Scientist: The target is a pentapeptide repeat-containing protein from Bacteroidota.

Target sequence: MFSFKFDNCIMDYCTFYGTKLDKTHFIKCSLKEVDFSEANLSSSFFTESDLTGALFSNTNLQKTNFRTATNFAIDPEFNKMKEAKFNSFQLEGLLYKYGLDVE

Starting nanobody, numbered sequentially: QVQLVETGGGLVQAGGSLRLSCAASGRTISNYAMAWFRQAPGTEREFVALIFWNGGTGYADSVKGRFVISRDNDKNMAYLQMNSLKSEDTAIYYCGALPLDRRHIIIQAKGYDYWGQGTQVTVSS

In silico complex, binder last:
Amino acid sequence: MFSFKFDNCIMDYCTFYGTKLDKTHFIKCSLKEVDFSEANLSSSFFTESDLTGALFSNTNLQKTNFRTATNFAIDPEFNKMKEAKFNSFQLEGLLYKYGLDVE
Amino acid sequence: QVQLVETGGGLVQAGGSLRLSCAASGRTISNYAMAWFRQAPGTEREFVALIFWNGGTGYADSVKGRFVISRDNDKNMAYLQMNSLKSEDTAIYYCGALPLDRRHIIIQAKGYDYWGQGTQVTVSS
């Protein structure tokens, strides 16, 4: 039992640590400070979902779709991100650890 | 602190429908996520569906489109409408409650503090 669909859920501060979530859809969810560390999120979707403070460490994010997700901060050095999908205007969320001064 | 009682199980033909009810007492469920899990013989409890106080819902892919979870906070009830039932849906169905102010693994049974006694659903072919 791996794939799930969550619609309009308020899951702030929940944990999915070490869970199998491949091909899971998060639609219009609040995911503030959710722990996705060690999870398999390959081919999953964060559609119109707020990821403020969500933790991604050693997370399988291959082919994961972030194109309409907001407020994520993900370190590419600590996650599997091959073919992960982003909006070109949101790439700052992958560079947060460098403290860039971006206008 | 929350007591949960499931009702509505029974024997049904494949393709049929059942509606499960979960009556809560001891506290209002307004601050709880309500969930249904199921357990077939020889397996662990598996996640079926959940509903948050704001009406947001989550479903396992195996039941998506066939099952509908709902809640009535005024009556302190949660419901699971099960349509297009299949033999693989045969299981004991448990209602669980989870306070939203805690960090929990919401799709795993071990993340839930409160459970009902379960209600048997048997789907004959």

All structures and binding effects here are predicted by computation, not measured in a laboratory.

What happens with binder mutations Y59L and R103G? Y59, in CDR2, shares a backbone hydrogen bond with target K5, and R103, in CDR3, grazes target Y13.

Colleague: The mutant ranks worse than the start. L59 keeps the bond and G103 brushes target Y13, C14 and T15, but binder A60 loses target M1. Either mutation could be responsible.

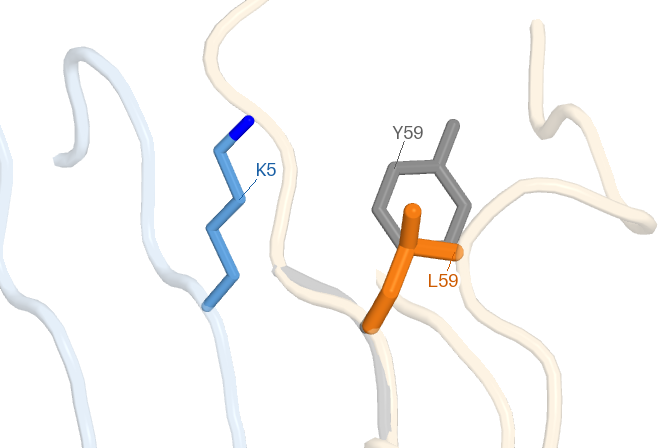
Y59L beside target K5, with the old side chain gray, the new one orange and target residues blue. The close-ups each come from a single predicted structure, whose polar contacts are dashed; the text goes by what most predictions agree on, which may be fewer bonds.

Scientist: And H104V in CDR3? The histidine's backbone hydrogen-bonds to that of target T15.

Colleague: It ranks better and becomes the incumbent, the best design so far. The bond remains, and binder I105 now rests against target T19. Valine favors an extended backbone, which may suit this pairing.

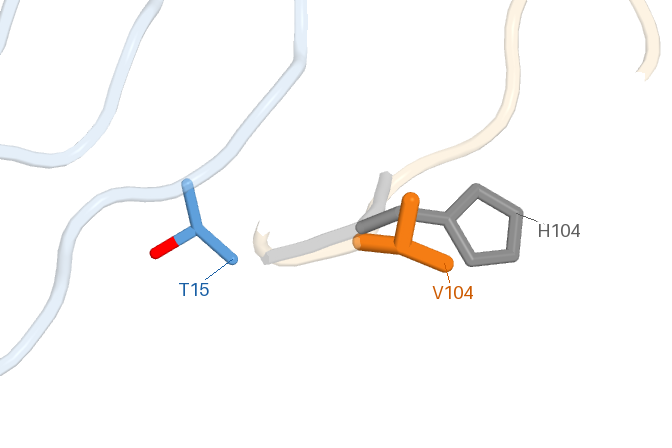
H104V beside target T15.

Scientist: What about G56N with T57V in CDR2? G56 skims target D7, N8 and C9, while T57 pairs backbones with D7.

Colleague: That mutant ranks far worse, with no reliable binding mode. Position 56 may need glycine's flexibility, though the mutations' effects can't be separated.

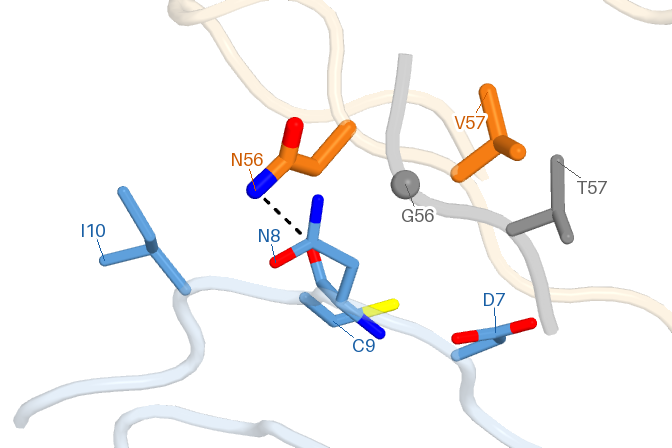
G56N and T57V near target D7, N8, C9 and I10.

Scientist: In CDR3, R102 lightly touches target Y13 and C14, and V104 bonds to target T15. How do R102I and V104W fare?

Colleague: Far worse than the incumbent. I102 has no stable contact, W104 only brushes target C14 and T15, and binder I106 loses C14. The backbone bond is gone, perhaps because tryptophan is too bulky there.

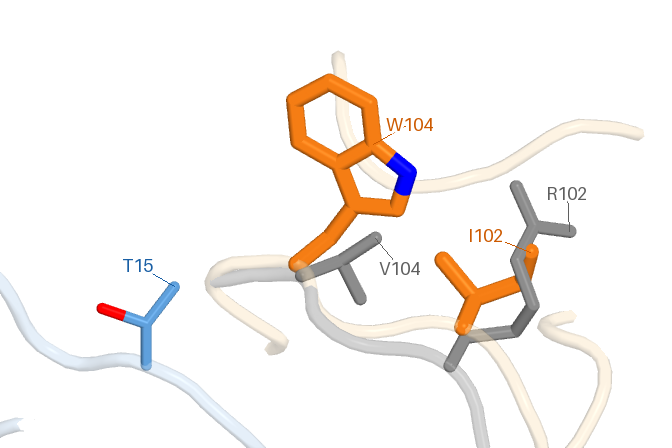
V104W and R102I, with target T15.

Scientist: Take R103G with I107V. In the incumbent, R103 lies against target Y13, and I107, also in CDR3, against target F4, F6 and F16.

Colleague: The pair ranks far worse, and its placement is uncertain. Trimming I107 might loosen its fit among the phenylalanines, but R103G could contribute too.

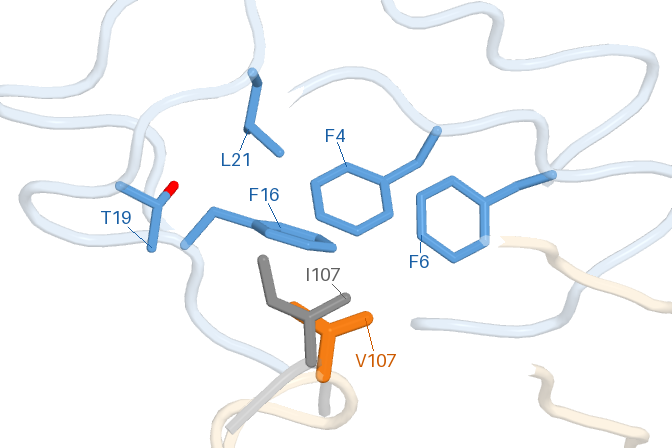
I107V overlaid on the earlier pose, near target F4, F6 and F16.

Scientist: Suppose G56, at the edge of target D7 through C9, and R103, on target Y13, undergo G56Y and R103L?

Colleague: No dependable complex emerges from this mutant, which ranks far worse. A ring may crowd the space around glycine, although the arginine is also missing.

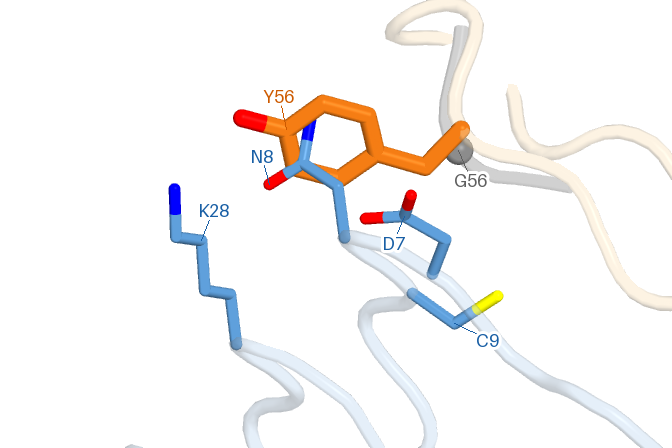
G56Y overlaid on the earlier pose, near target D7, N8 and C9.

Scientist: What does R103W do alone, replacing the arginine on target Y13?

Colleague: It ranks worse, even though tryptophan covers target Y13, C14 and T15. Target E33 and D35 are nearby, so a flexible, positive side chain may suit this acidic neighborhood better.

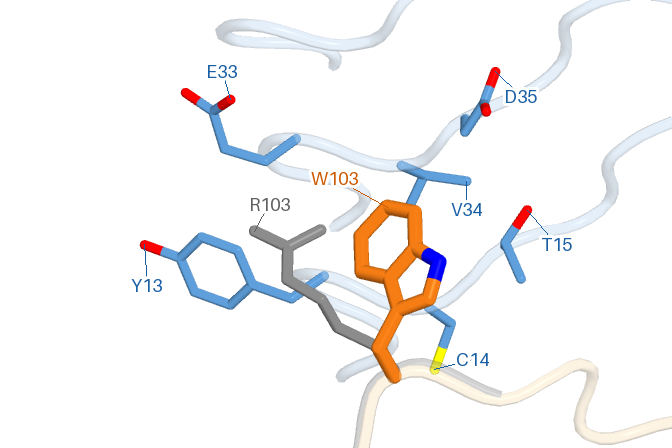
R103W among target Y13, C14, T15, E33 and D35.

Scientist: And G58L with R103K? G58, in CDR2, grazes target K5, F6 and C9, while R103 leans on target Y13.

Colleague: This one ranks far worse and has no trustworthy pose. Lysine keeps the charge, so I suspect leucine, wedged between binder residues 57 and 59, which pair with the target's strand.

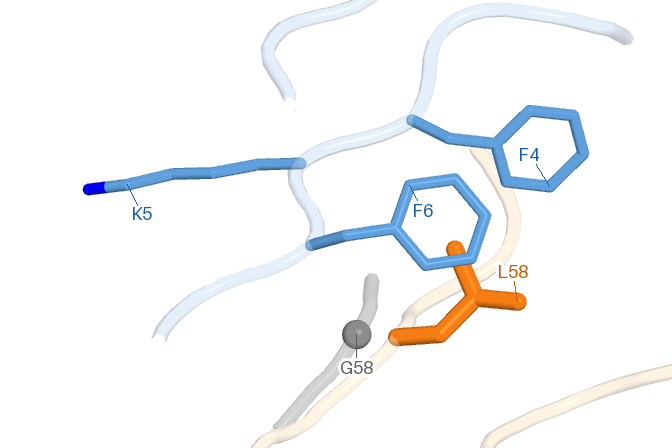
G58L near target F4, K5 and F6.

Scientist: In CDR3, D101 has no lasting target contact, and I105 sits against target T15 and T19. What comes of D101G and I105N?

Colleague: They rank better, and both enter the incumbent. N105 still touches target T15 and adds hydrogen bonds to its backbone and to T19, while G101 skims target D12 and Y13. An amide plausibly suits those threonines, but removing a negative charge near D12 could also help.

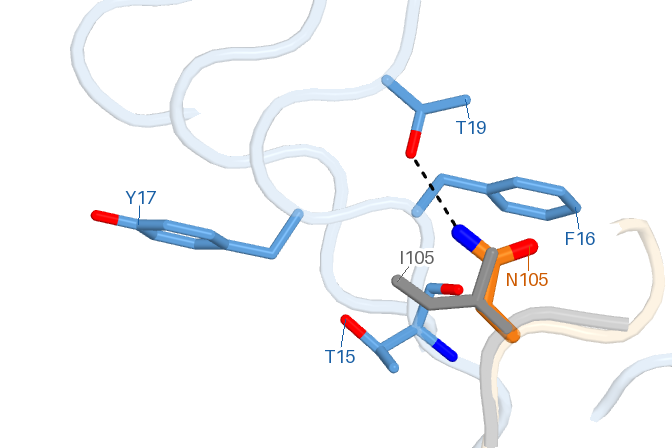
I105N with target T15, F16, Y17 and T19.

Scientist: What about G101D with I107R? G101 brushes target D12 and Y13, and I107 nestles against target F4, F6, F16 and T19.

Colleague: The ranking is far worse, and the nanobody binds differently in the prediction. R107 hydrogen-bonds to target D12's backbone, and D101 grazes target D7. Earlier designs tolerated D101, so a charge in the aromatic patch is the likelier cause.

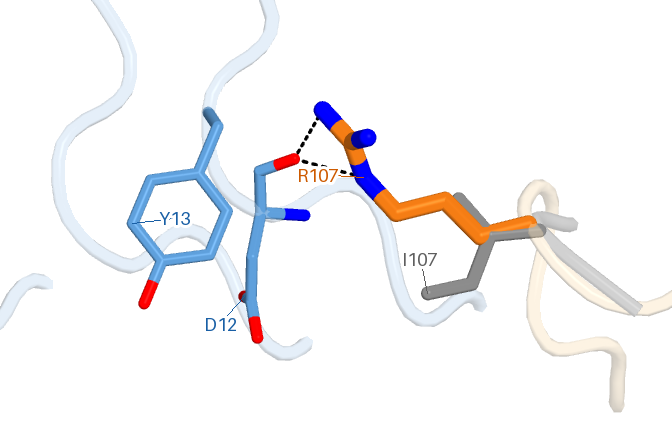
I107R near target D12 and Y13, with the old binder laid onto the mutant's pose.

Scientist: How about T57I and G58N? T57 pairs with target D7's backbone, and G58 skims target K5, F6 and C9.

Colleague: They rank far worse, without a credible pose. Even a modest side chain at 58 may obstruct the pairing, though T57I clouds that reading.

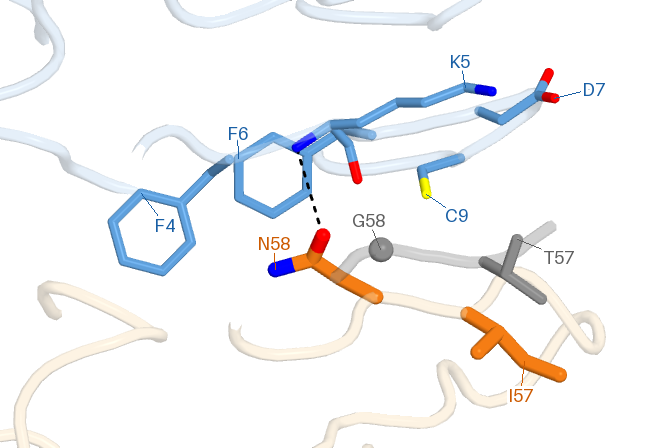
G58N and T57I along target F4 through D7 and C9.

Scientist: And T57K with G58W, at those same contacts?

Colleague: This mutant also ranks far worse, its position unresolved. Tryptophan probably needs more room than the closely paired backbones allow.

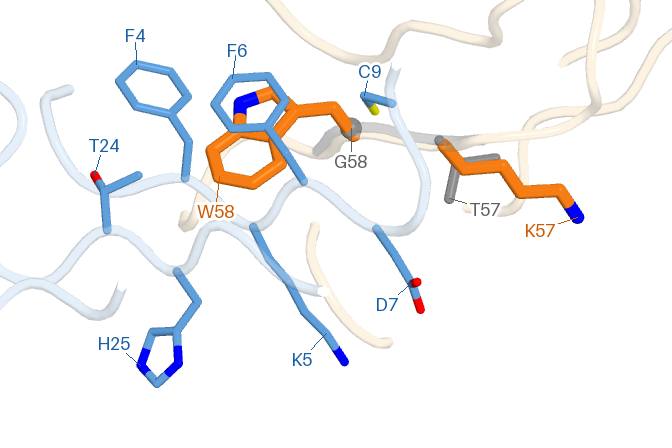
G58W and T57K overlaid on the earlier pose, along target F4 through D7 and C9.

Scientist: F52, in CDR2, presses on target C9, I10 and M11, and G56 grazes target D7 through C9. What do F52W and G56Q give?

Colleague: A far worse rank and no convincing complex. Both add bulk against the same target loop, so either might crowd it.

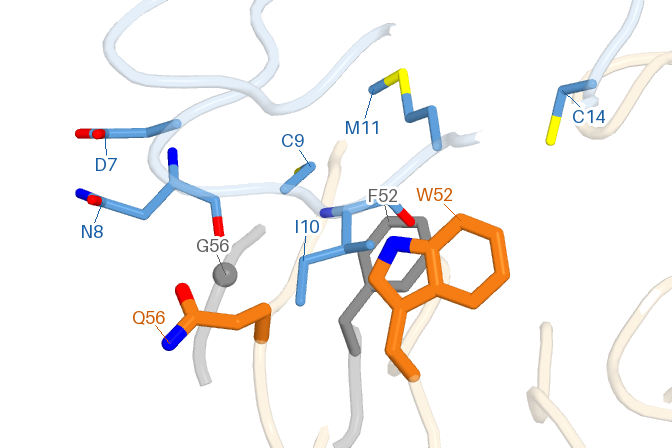
F52W and G56Q near target D7 through M11.

Scientist: What about I106V alone? That CDR3 isoleucine touches target M11, C14 and F16.

Colleague: It ranks about the same, so the incumbent stays. Valine retains only target F16, suggesting that the longer reach adds little.

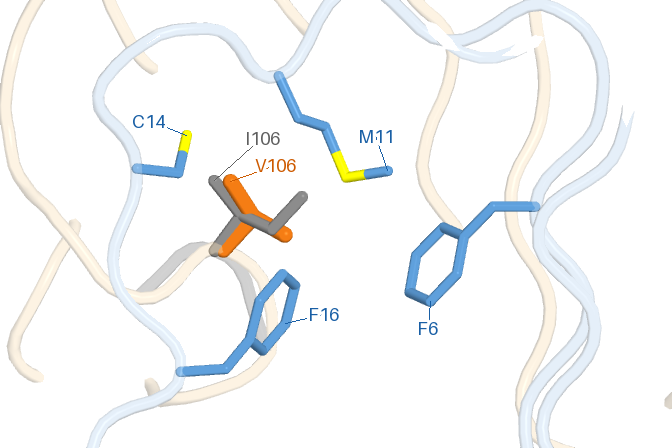
I106V with target F6, M11, C14 and F16.

Scientist: Consider T57I with N105H. T57 pairs with target D7, and N105 hydrogen-bonds to target T19 and T15's backbone.

Colleague: Together they rank worse. The D7 and T15 bonds survive, and H105 contacts target T15, F16 and Y17. However, the T19 bond disappears, and binder F52 and I106 both lose target M11. Those losses may explain the drop, but neither mutation is isolated.

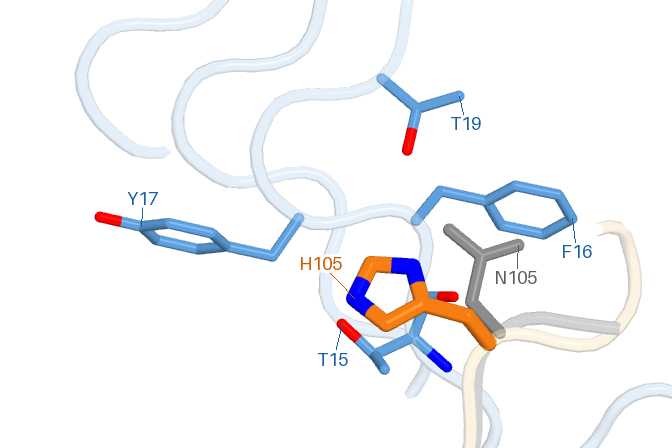
N105H with target T15, F16, Y17 and T19.

Scientist: And G56R with T57V, where glycine skims target D7 through C9 and threonine pairs with D7?

Colleague: Far worse is the ranking, with no reliable placement. Every replacement of G56 so far shares that result, suggesting a need for glycine, although each comes with another mutation.

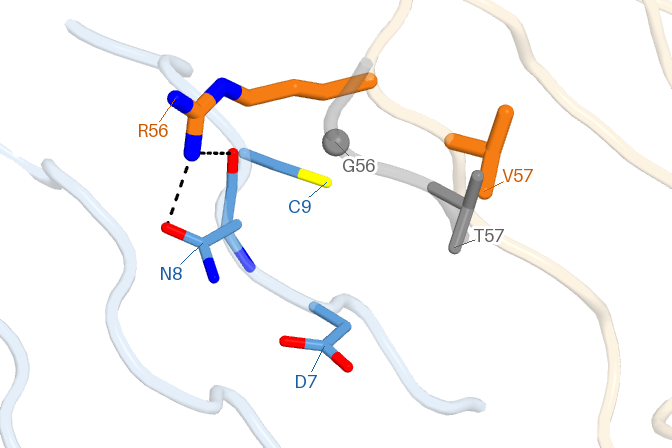
G56R and T57V near target D7, N8 and C9.

Scientist: What happens with I106F and I107F? I106 meets target M11, C14 and F16, and I107 meets target F4, F6, F16 and T19.

Colleague: The mutant ranks far worse and can't be placed with confidence. The patch is hydrophobic, but adjacent rigid rings may overfill it.

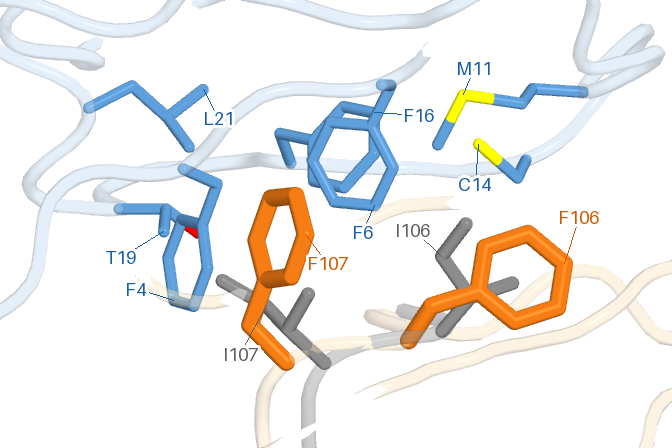
I107F and I106F near target F4, F6, M11, C14 and F16.

Scientist: How does P99L with I106V do? P99, in CDR3, makes no consistent target contact, while I106 rests on target M11, C14 and F16.

Colleague: It ranks better and takes over as incumbent. V106 touches target F6 and F16, binder R103 gains a hydrogen bond to target C14's backbone, and binder I107 loses F16. L99 still has no consistent contact. Since I106V alone is neutral, P99L seems to matter, alone or in combination, perhaps by letting the loop settle differently.

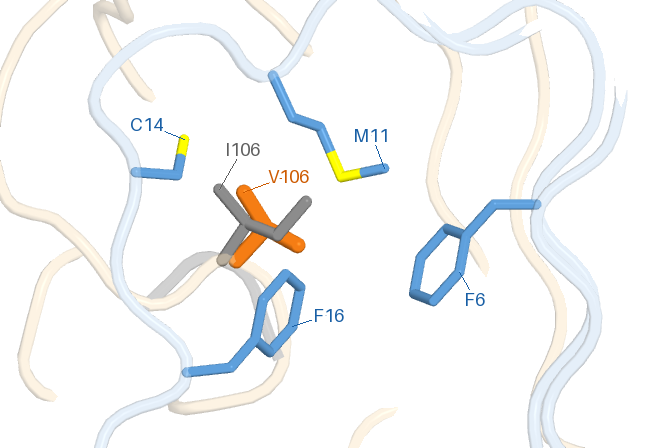
I106V with target F6, M11, C14 and F16.

Scientist: And T57K by itself, at the backbone pairing with target D7?

Colleague: Its rank is essentially unchanged, and it isn't kept. The pairing persists, and binder R103 gains a backbone bond with target Y13. Main-chain bonding presumably leaves some freedom for the side chain, which points to G58W as the trouble in the earlier T57K mutant.

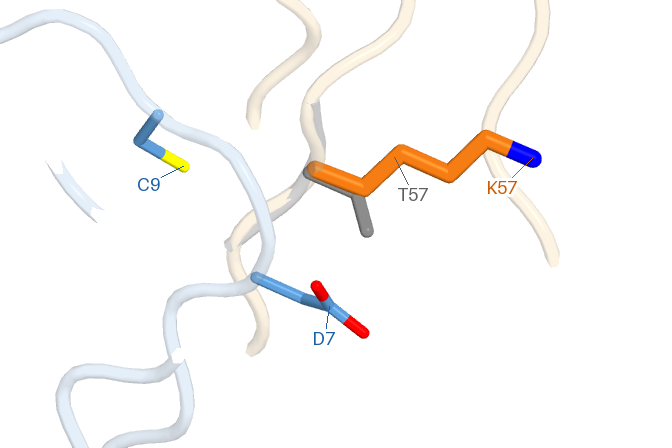
T57K beside target D7 and C9.

Scientist: Which design is best overall?

Colleague: The incumbent carrying P99L, D101G, H104V, I105N and I106V. It ranks far better than the start, and its predicted interface is confident.

Final sequence: QVQLVETGGGLVQAGGSLRLSCAASGRTISNYAMAWFRQAPGTEREFVALIFWNGGTGYADSVKGRFVISRDNDKNMAYLQMNSLKSEDTAIYYCGALLLGRRVNVIQAKGYDYWGQGTQVTVSS

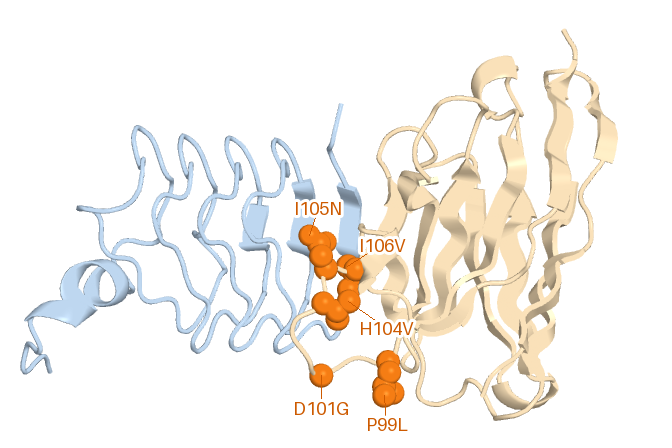
The final complex, with the target pale blue, the binder pale orange and side chains differing from the start as orange spheres.

Scientist: So what does this target want from a binder?

Colleague: The predictions favor backbone pairing, with binder T57, Y59 and D61 meeting target D7, K5 and S3, and binder V104 meeting target T15. Valine does better than histidine at 104, while 57 tolerates lysine.

They also favor hydrophobic cover. Binder F47, A60, V106 and I107 share the patch formed by target F4, F6 and F16, with compact aliphatic side chains preferred at 106 and 107. Binder F52 lies over target C9 through M11, and W53 and N54 touch I10.

Polar groups suit the edges. Binder N54 bonds to target N8's backbone, R103 to the backbones of target Y13, C14 and E33, and N105 to target T15 and T19. Glycine at 101 and leucine at 99 accompany gains despite little or no contact.

The predictions argue against tryptophan at 103. On evidence from paired mutations only, they also discourage replacing G56 or G58, enlarging 52 or 104, placing rings at both 106 and 107, and shortening or charging 107.